# Side-chain changes in a minibinder against a DUF4304 protein

The starting design is an 82-residue, three-helix minibinder that lies across strands and loops of its target, a DUF4304 domain-containing protein from Paenibacillus. All structures and binding effects here are computed predictions, not laboratory measurements.

Target sequence: MRTSEFRKLIKKHLAPTLNEFGFIGTDHHFVKDTKNHVINAIVIQADKNGGSCVVDLGVHLDFLPNTIKEYIPSSKLTVYDCEFRTRLVNELKWFQKNVLRNKEREIWFRYGHTEEESKTVIQEMKDMILSQGTSYFSQFN

Starting design: GEEKIEAFEEEAKAKFAALNAVGGDPKNPEFVQAIKDFIDALQTLIEQTEEKPEEERSEDEQAFLNNTQIIKAKLEVFVAQQ

The two are predicted to dock like this:
Amino acid sequence: MRTSEFRKLIKKHLAPTLNEFGFIGTDHHFVKDTKNHVINAIVIQADKNGGSCVVDLGVHLDFLPNTIKEYIPSSKLTVYDCEFRTRLVNELKWFQKNVLRNKEREIWFRYGHTEEESKTVIQEMKDMILSQGTSYFSQFN
Amino acid sequence: GEEKIEAFEEEAKAKFAALNAVGGDPKNPEFVQAIKDFIDALQTLIEQTEEKPEEERSEDEQAFLNNTQIIKAKLEVFVAQQ
């Protein structure tokens, strides 16, 4: 399944849940302004060849610029602009897992060839975001 | 050990929560002071992690040090501009 096709399924099956939890986004980029200078980001980073993705989590302090001294609006925030960032792995820790990519610990979601296979993978992504992702973000409240 | 580091991690989280609770104008002296307090907590974590020699540090510990120094430096620049 191509990335563009998978993103349509994200829009249909994942985005409504994330929107209900206060994230603004449609298919691969979701941000939540928590209104205490803290912005939470969820970015679904697709493999350039399609067929798989990772989920990146970011926490940005809105009074800080990025490394090239630009102030990035929440609608354009990437995880690389975030001060605190991680990729969904097994246990998420505040200080010990603030690394975007580690092949031994990252989780690749392989969304298969059919809509049914991809919907199953989206449910797995949703479950991990709502459990481990929520746990990660709660450490910044 | 790890229990000591965890205690300092909880202190850093508490300073972060206090920073969020102040809120408001970034030029507010109470907000700037909360950032200074958070910077101090990050420095303590750095020092505790650096107690172990570099050759004894795990990749995760070294990544933590590198990223935390970047965050601390960004916060220090912000404080200096206020």

Binder Phe16, on helix 1, sits among target Val38, Leu61, Phe84 and Phe140. Helix 3 covers target Phe63 and Leu64, and binder Lys74 forms a salt bridge with target Glu83. Each variant is compared with the parent sequence, the best design so far.

## L75Y

Problem: What does tyrosine do in place of binder Leu75 on helix 3?

Solution: L75Y underperforms in silico. The side chain keeps target Leu64 but trades Phe63 for Leu61, and the binder shifts. A larger, hydroxyl-bearing ring may fit this nonpolar patch less comfortably.

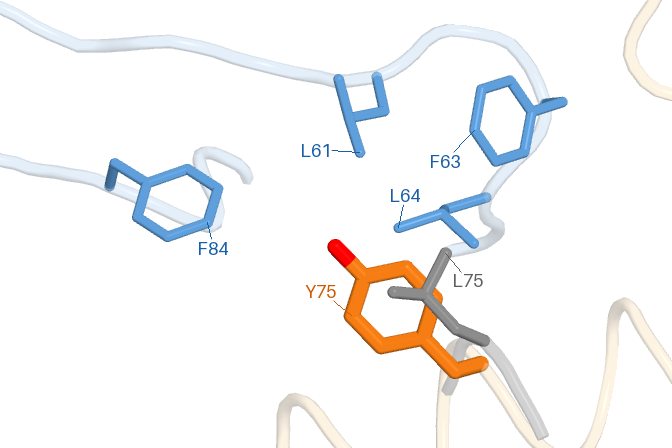
L75Y is shown with the old side chain gray, the new one orange, and target Leu61, Phe63, Leu64 and Phe84 blue. Throughout, dashed lines are the polar contacts of just the one model drawn; the discussion ignores those that don't recur across predictions.

## N20E+G24A

Problem: What if binder Asn20 becomes glutamate and loop residue Gly24 becomes alanine?

Solution: With N20E+G24A, the modelled interaction gets much weaker. Asn20 originally hydrogen-bonds to the backbone of target Phe140, and the Gly24 backbone to target His37. The variant cannot be placed reliably; added charge or reduced loop freedom could be responsible.

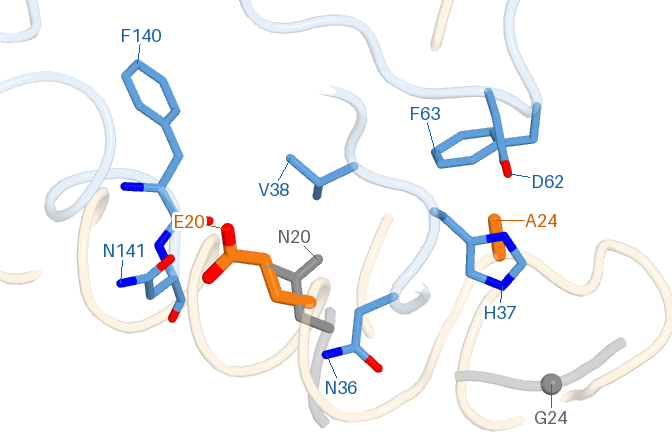
N20E+G24A is laid onto the parent pose near target Asn36, His37 and Phe140.

## D60M+F64M

Problem: How do two methionines fare on helix 3?

Solution: D60M+F64M is predicted to destabilize the complex severely, and its pose is uncertain. Methionine cannot reproduce the salt bridges from binder Asp60 to target Lys97 and Arg105. The binder's Phe64 ring, which meets target Phe95, also goes, so either loss could matter.

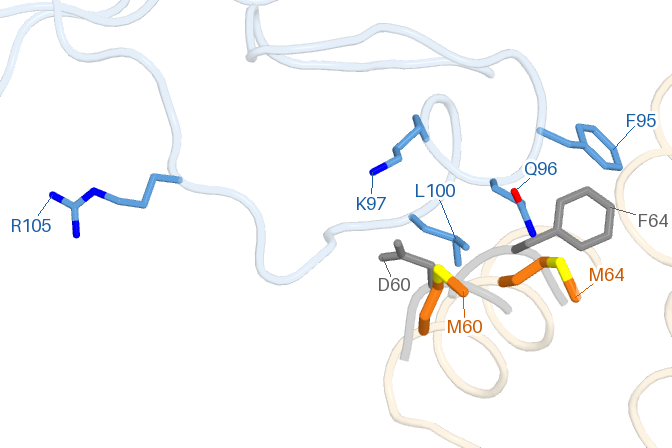
D60M+F64M appears beside target Phe95, Lys97 and Arg105.

## F64Y

Problem: Does adding a hydroxyl to binder Phe64 matter?

Solution: F64Y is about equal by the score and is not kept. Tyrosine only grazes target Phe95 and Lys97, and other contacts with Phe95 disappear, suggesting that this packing contributes little.

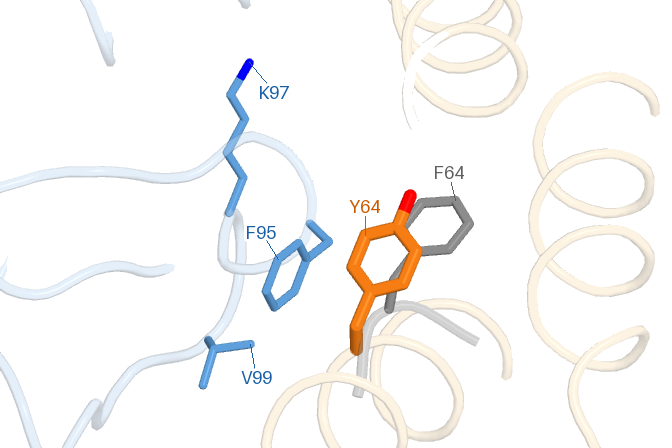
F64Y is shown with target Phe95, Lys97 and Val99.

## P26L+I71F

Problem: What follows from leucine in the binder's first loop and phenylalanine on helix 3?

Solution: P26L+I71F outperforms in silico and becomes the parent sequence. Where binder Pro26 only brushes target His37, Leu26 rests against His37 and Phe63. Binder Phe71 keeps target Glu83 and Phe84 and adds Leu61 and Leu64. The pose shifts, bringing binder Phe8 and Ala12 onto target Phe84. Broader nonpolar coverage may help, but neither change is tested alone.

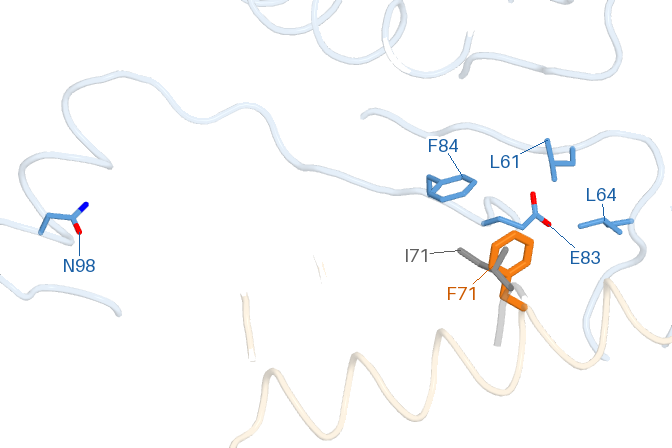
I71F appears among target Leu61, Leu64, Glu83 and Phe84.

## F16R+F71N

Problem: How do polar residues fare in place of binder Phe16 and Phe71?

Solution: F16R+F71N is far inferior by the score, with no dependable pose. Both parent rings contact target Leu61 and Phe84. Arginine and asparagine would probably give up water there without finding enough polar partners.

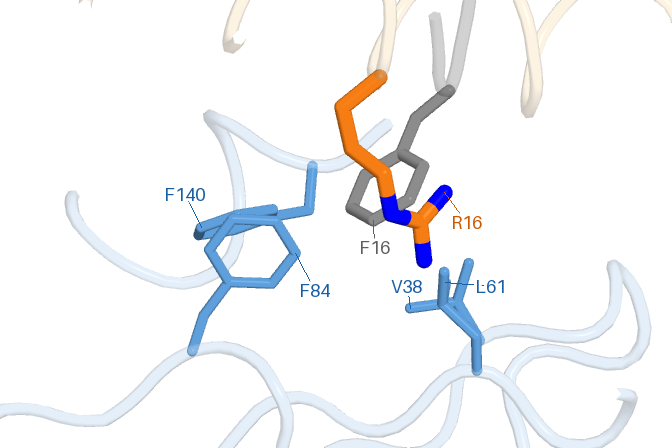
F16R is overlaid on the parent pose beside target Val38, Leu61, Phe84 and Phe140.

## F16M+N20T

Problem: What about methionine and threonine on helix 1?

Solution: F16M+N20T leaves the modelled interaction about unchanged, and the parent sequence stays. Binder Met16 keeps target Leu61 but loses Phe84 and Phe140, while binder Thr20 preserves the hydrogen bond that Asn20 now makes to target Asn36. Position 16 apparently need not be aromatic.

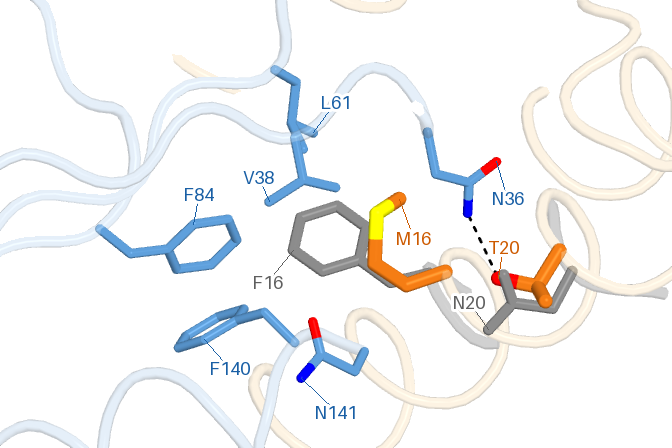
F16M+N20T is shown with target Asn36, Leu61, Phe84 and Phe140.

## L26F

Problem: How does a ring compare with leucine at binder loop position 26?

Solution: L26F is predicted to destabilize the complex. Both side chains touch target His37 and Phe63, and binder Phe78 even gains target Leu64, so the contacts do not explain the decline.

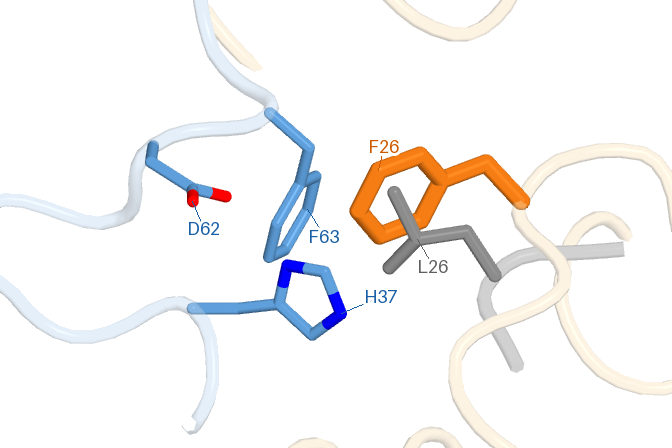
L26F appears beside target His37, Asp62 and Phe63.

## N67Q

Problem: What happens when binder Asn67 on helix 3 grows by one carbon?

Solution: N67Q performs about the same in silico and is set aside. A hydrogen bond to target Arg85 fades to a glancing contact, apparently at little cost here.

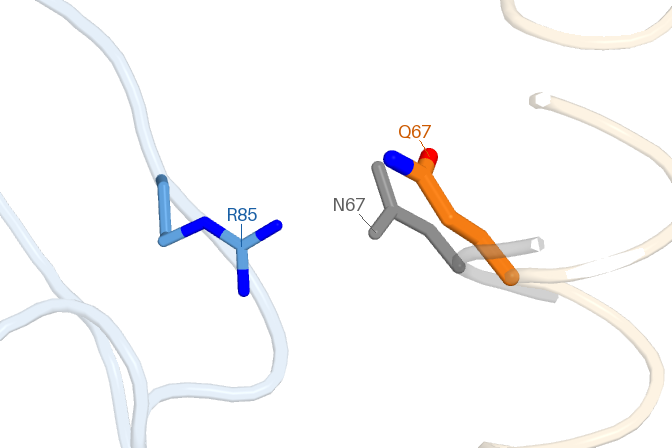
N67Q is shown next to target Arg85.

## N20K+F71I

Problem: What if binder position 20 takes lysine while 71 returns to isoleucine?

Solution: N20K+F71I is roughly level by the score and is not adopted. Binder Lys20 loses the hydrogen bond to target Asn36, and binder Ile71 retains only target Glu83. Both changes could be neutral, or their effects could cancel.

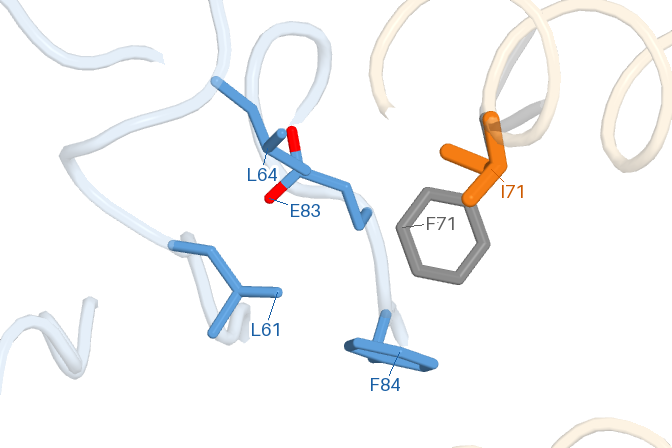
F71I appears with target Leu61, Leu64, Glu83 and Phe84.

## F16I

Problem: How does a branched aliphatic residue compare with binder Phe16?

Solution: With F16I, the modelled interaction gets stronger, and the change is carried forward. Ile16 holds target Leu61 and Phe140 while releasing Phe84. A compact hydrophobic side chain may fit this patch more easily, though no new contact accounts for the gain.

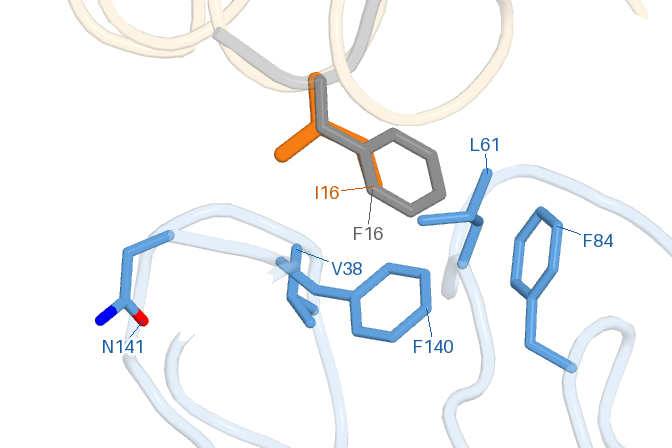
F16I is shown among target Val38, Leu61, Phe84 and Phe140.

## L19T+Q81Y

Problem: What do threonine on helix 1 and tyrosine near the end of helix 3 do?

Solution: L19T+Q81Y underperforms heavily in silico and has no trustworthy pose. In the parent sequence, binder Leu19 leans on target His37 and binder Gln81 hydrogen-bonds to target Tyr71. Threonine may be too short and polar, or tyrosine too bulky.

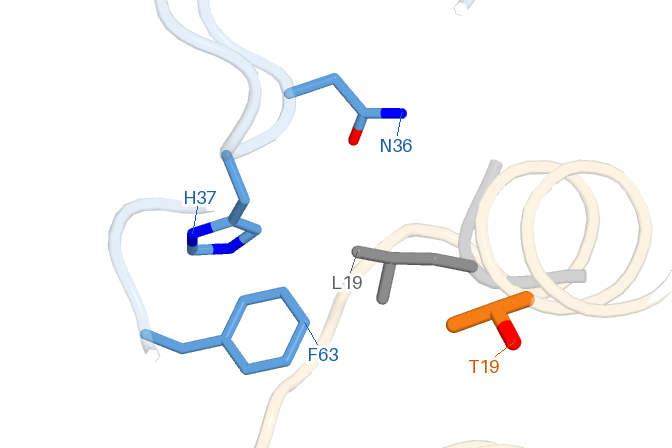
L19T is laid onto the parent pose near target Asn36, His37 and Phe63.

## F71I

Problem: With binder Ile16 in place, what does isoleucine at 71 do alone?

Solution: F71I is predicted to stabilize the complex and joins the parent sequence. Ile71 gives up target Leu64 and Phe84, keeping Glu83. Elsewhere, binder Leu19 and the Gly24 backbone engage target Asn36, and binder Asn67 hydrogen-bonds to target Arg85. The smaller side chain may let those regions settle.

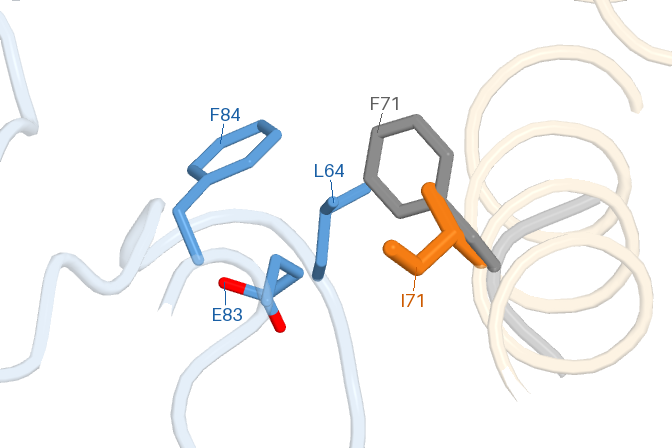
F71I appears beside target Leu64, Glu83 and Phe84.

## N67Q with Ile16 and Ile71

Problem: How does glutamine at binder position 67 behave in this parent sequence?

Solution: N67Q is now inferior by the score. Gln67 keeps the hydrogen bond to target Arg85 and adds one to the backbone of target Glu83, but binder Leu19 and Gly24 lose target Asn36. The local gain seems to cost more elsewhere.

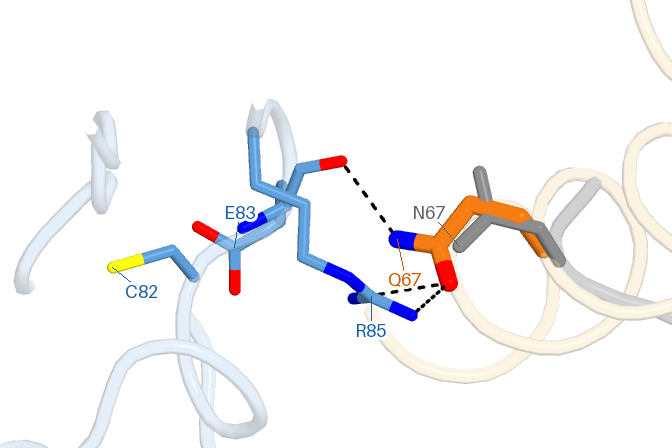
N67Q is shown with target Cys82, Glu83 and Arg85.

## L26P+Q81L

Problem: What if proline returns to the loop while binder Gln81 becomes leucine?

Solution: L26P+Q81L makes the modelled interaction much weaker. Binder Pro26 keeps target Phe63 but loses His37, and nearby contacts with target Asn36 vanish. Binder Leu81 touches target Pro65 but cannot hydrogen-bond to Tyr71 as glutamine does. Either change could be responsible.

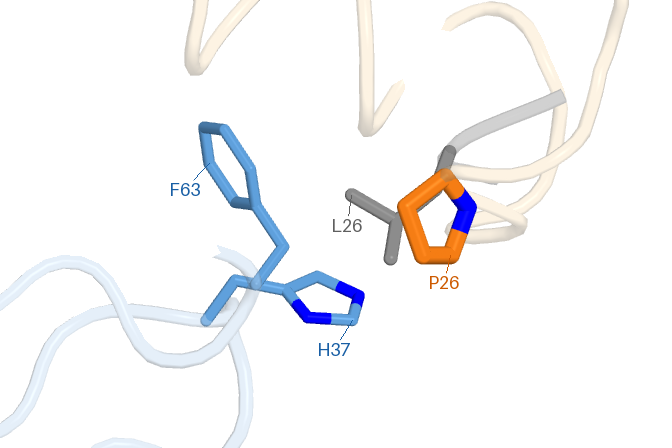
L26P appears next to target His37 and Phe63.

## A12Y+L26Q

Problem: How does tyrosine on helix 1 combine with glutamine in the loop?

Solution: A12Y+L26Q is predicted to destabilize the complex greatly. Binder Tyr12 reaches beyond target Phe84 to Leu61 and Phe140, and the pose shifts so that binder Ile16 loses both partners. Binder Gln26 also loses target His37. Tyrosine seems to compete with Ile16, though its effect is not isolated.

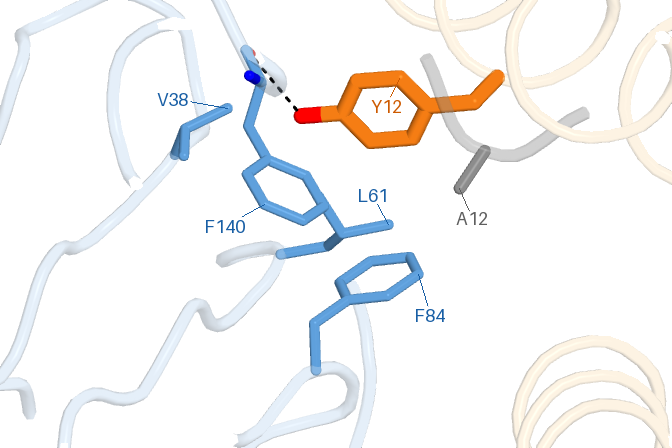
A12Y is shown among target Val38, Leu61, Phe84 and Phe140.

## K13R+L19A

Problem: What comes of arginine at binder position 13 and alanine at 19, both on helix 1?

Solution: K13R+L19A is far inferior by the score. Arg13 keeps lysine's contact with target Gln139, adds a hydrogen bond to it and reaches target Phe140. Ala19, however, lets go of target Asn36 and His37, and binder Gly24 loses its bond to Asn36. Trimming the leucine is the likelier cause, but is not tested separately.

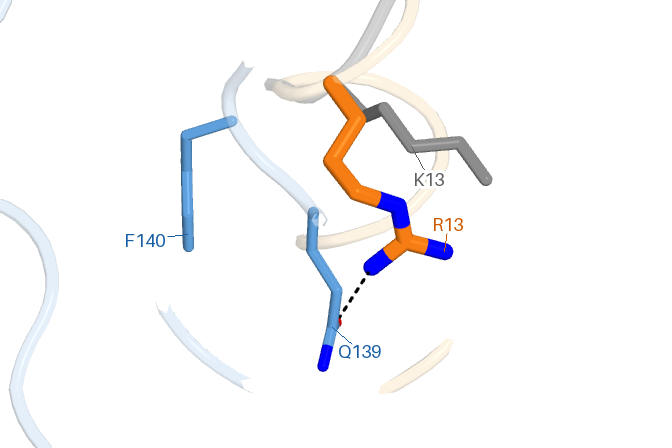
K13R appears beside target Gln139 and Phe140.

## A12M

Problem: What does a long, flexible side chain do in place of binder Ala12?

Solution: A12M underperforms by a wide margin in silico. Met12 touches target Leu61 as well as Phe84, while binder Leu19 loses target Asn36. Together with the tyrosine variant, this suggests that helix 1 needs a small residue here to seat properly.

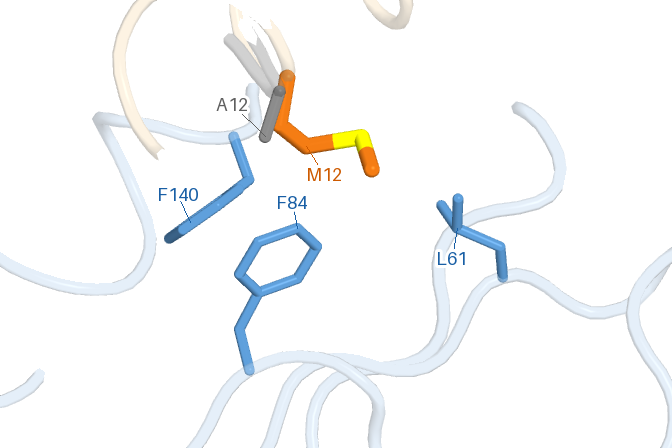
A12M is shown with target Leu61, Phe84 and Phe140.

## Q48E

Problem: Does a negative charge at binder position 48 on helix 2 matter?

Solution: With Q48E, the modelled interaction gets weaker. Neither side chain makes lasting contact with the target. Binder Leu19 loses target Asn36, but the contacts offer no direct explanation.

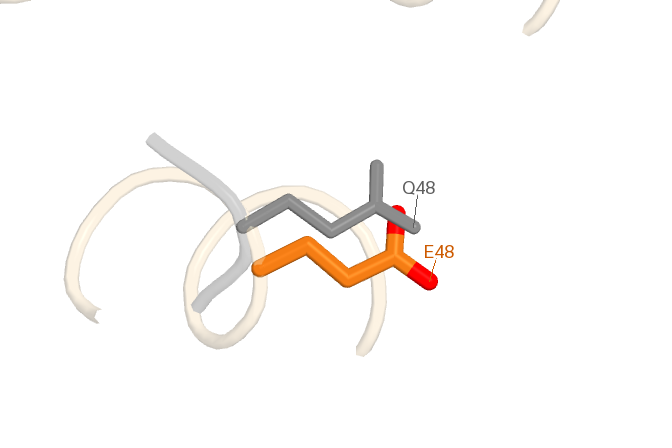
Q48E is shown with no target residue close enough to draw.

## What this target wants from a binder

The best design carries F16I+P26L, with position 71 back at its original isoleucine. It is far superior to the start by the score, and its interface is predicted with confidence.

Final design: GEEKIEAFEEEAKAKIAALNAVGGDLKNPEFVQAIKDFIDALQTLIEQTEEKPEEERSEDEQAFLNNTQIIKAKLEVFVAQQ

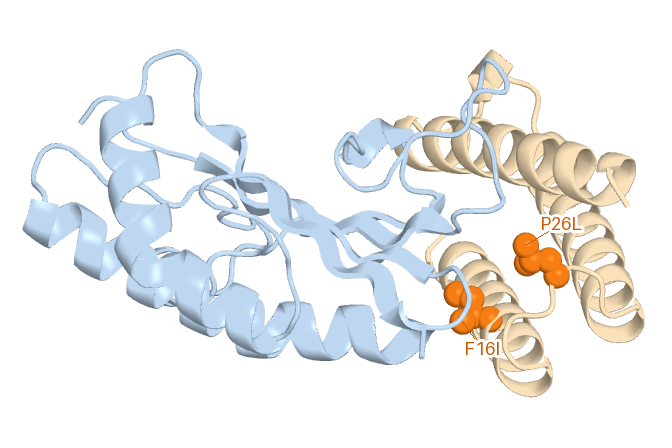
The final complex shows the target in pale blue and the binder in pale orange, with the F16I+P26L side chains as orange spheres.

The predictions favor medium-sized hydrophobic side chains on the binder: Ile16 against target Leu61 and Phe140, Leu19 and Leu26 around target His37, Ile71 beside target Glu83, and Leu75 on target Leu64. Binder position 12, facing target Phe84, does best as alanine.

Polar contacts surround this packing. Binder Asn20 and the Gly24 backbone bond to target Asn36, binder Asn67 to target Arg85, and binder Gln81 to target Tyr71. Binder Lys74 pairs with target Glu83, and binder Phe31 and Phe78 cover target Phe63, though no variant tests these side chains.

The predictions disfavor bulk at binder position 12, the aromatic replacements at 26 and 75, and changes that loosen the hold on target Asn36 and His37. Paired changes also caution against polar residues at binder positions 16, 19, 26 and 71. Overall, they favor side chains that leave neighboring contacts intact over larger ones that simply touch more of the target.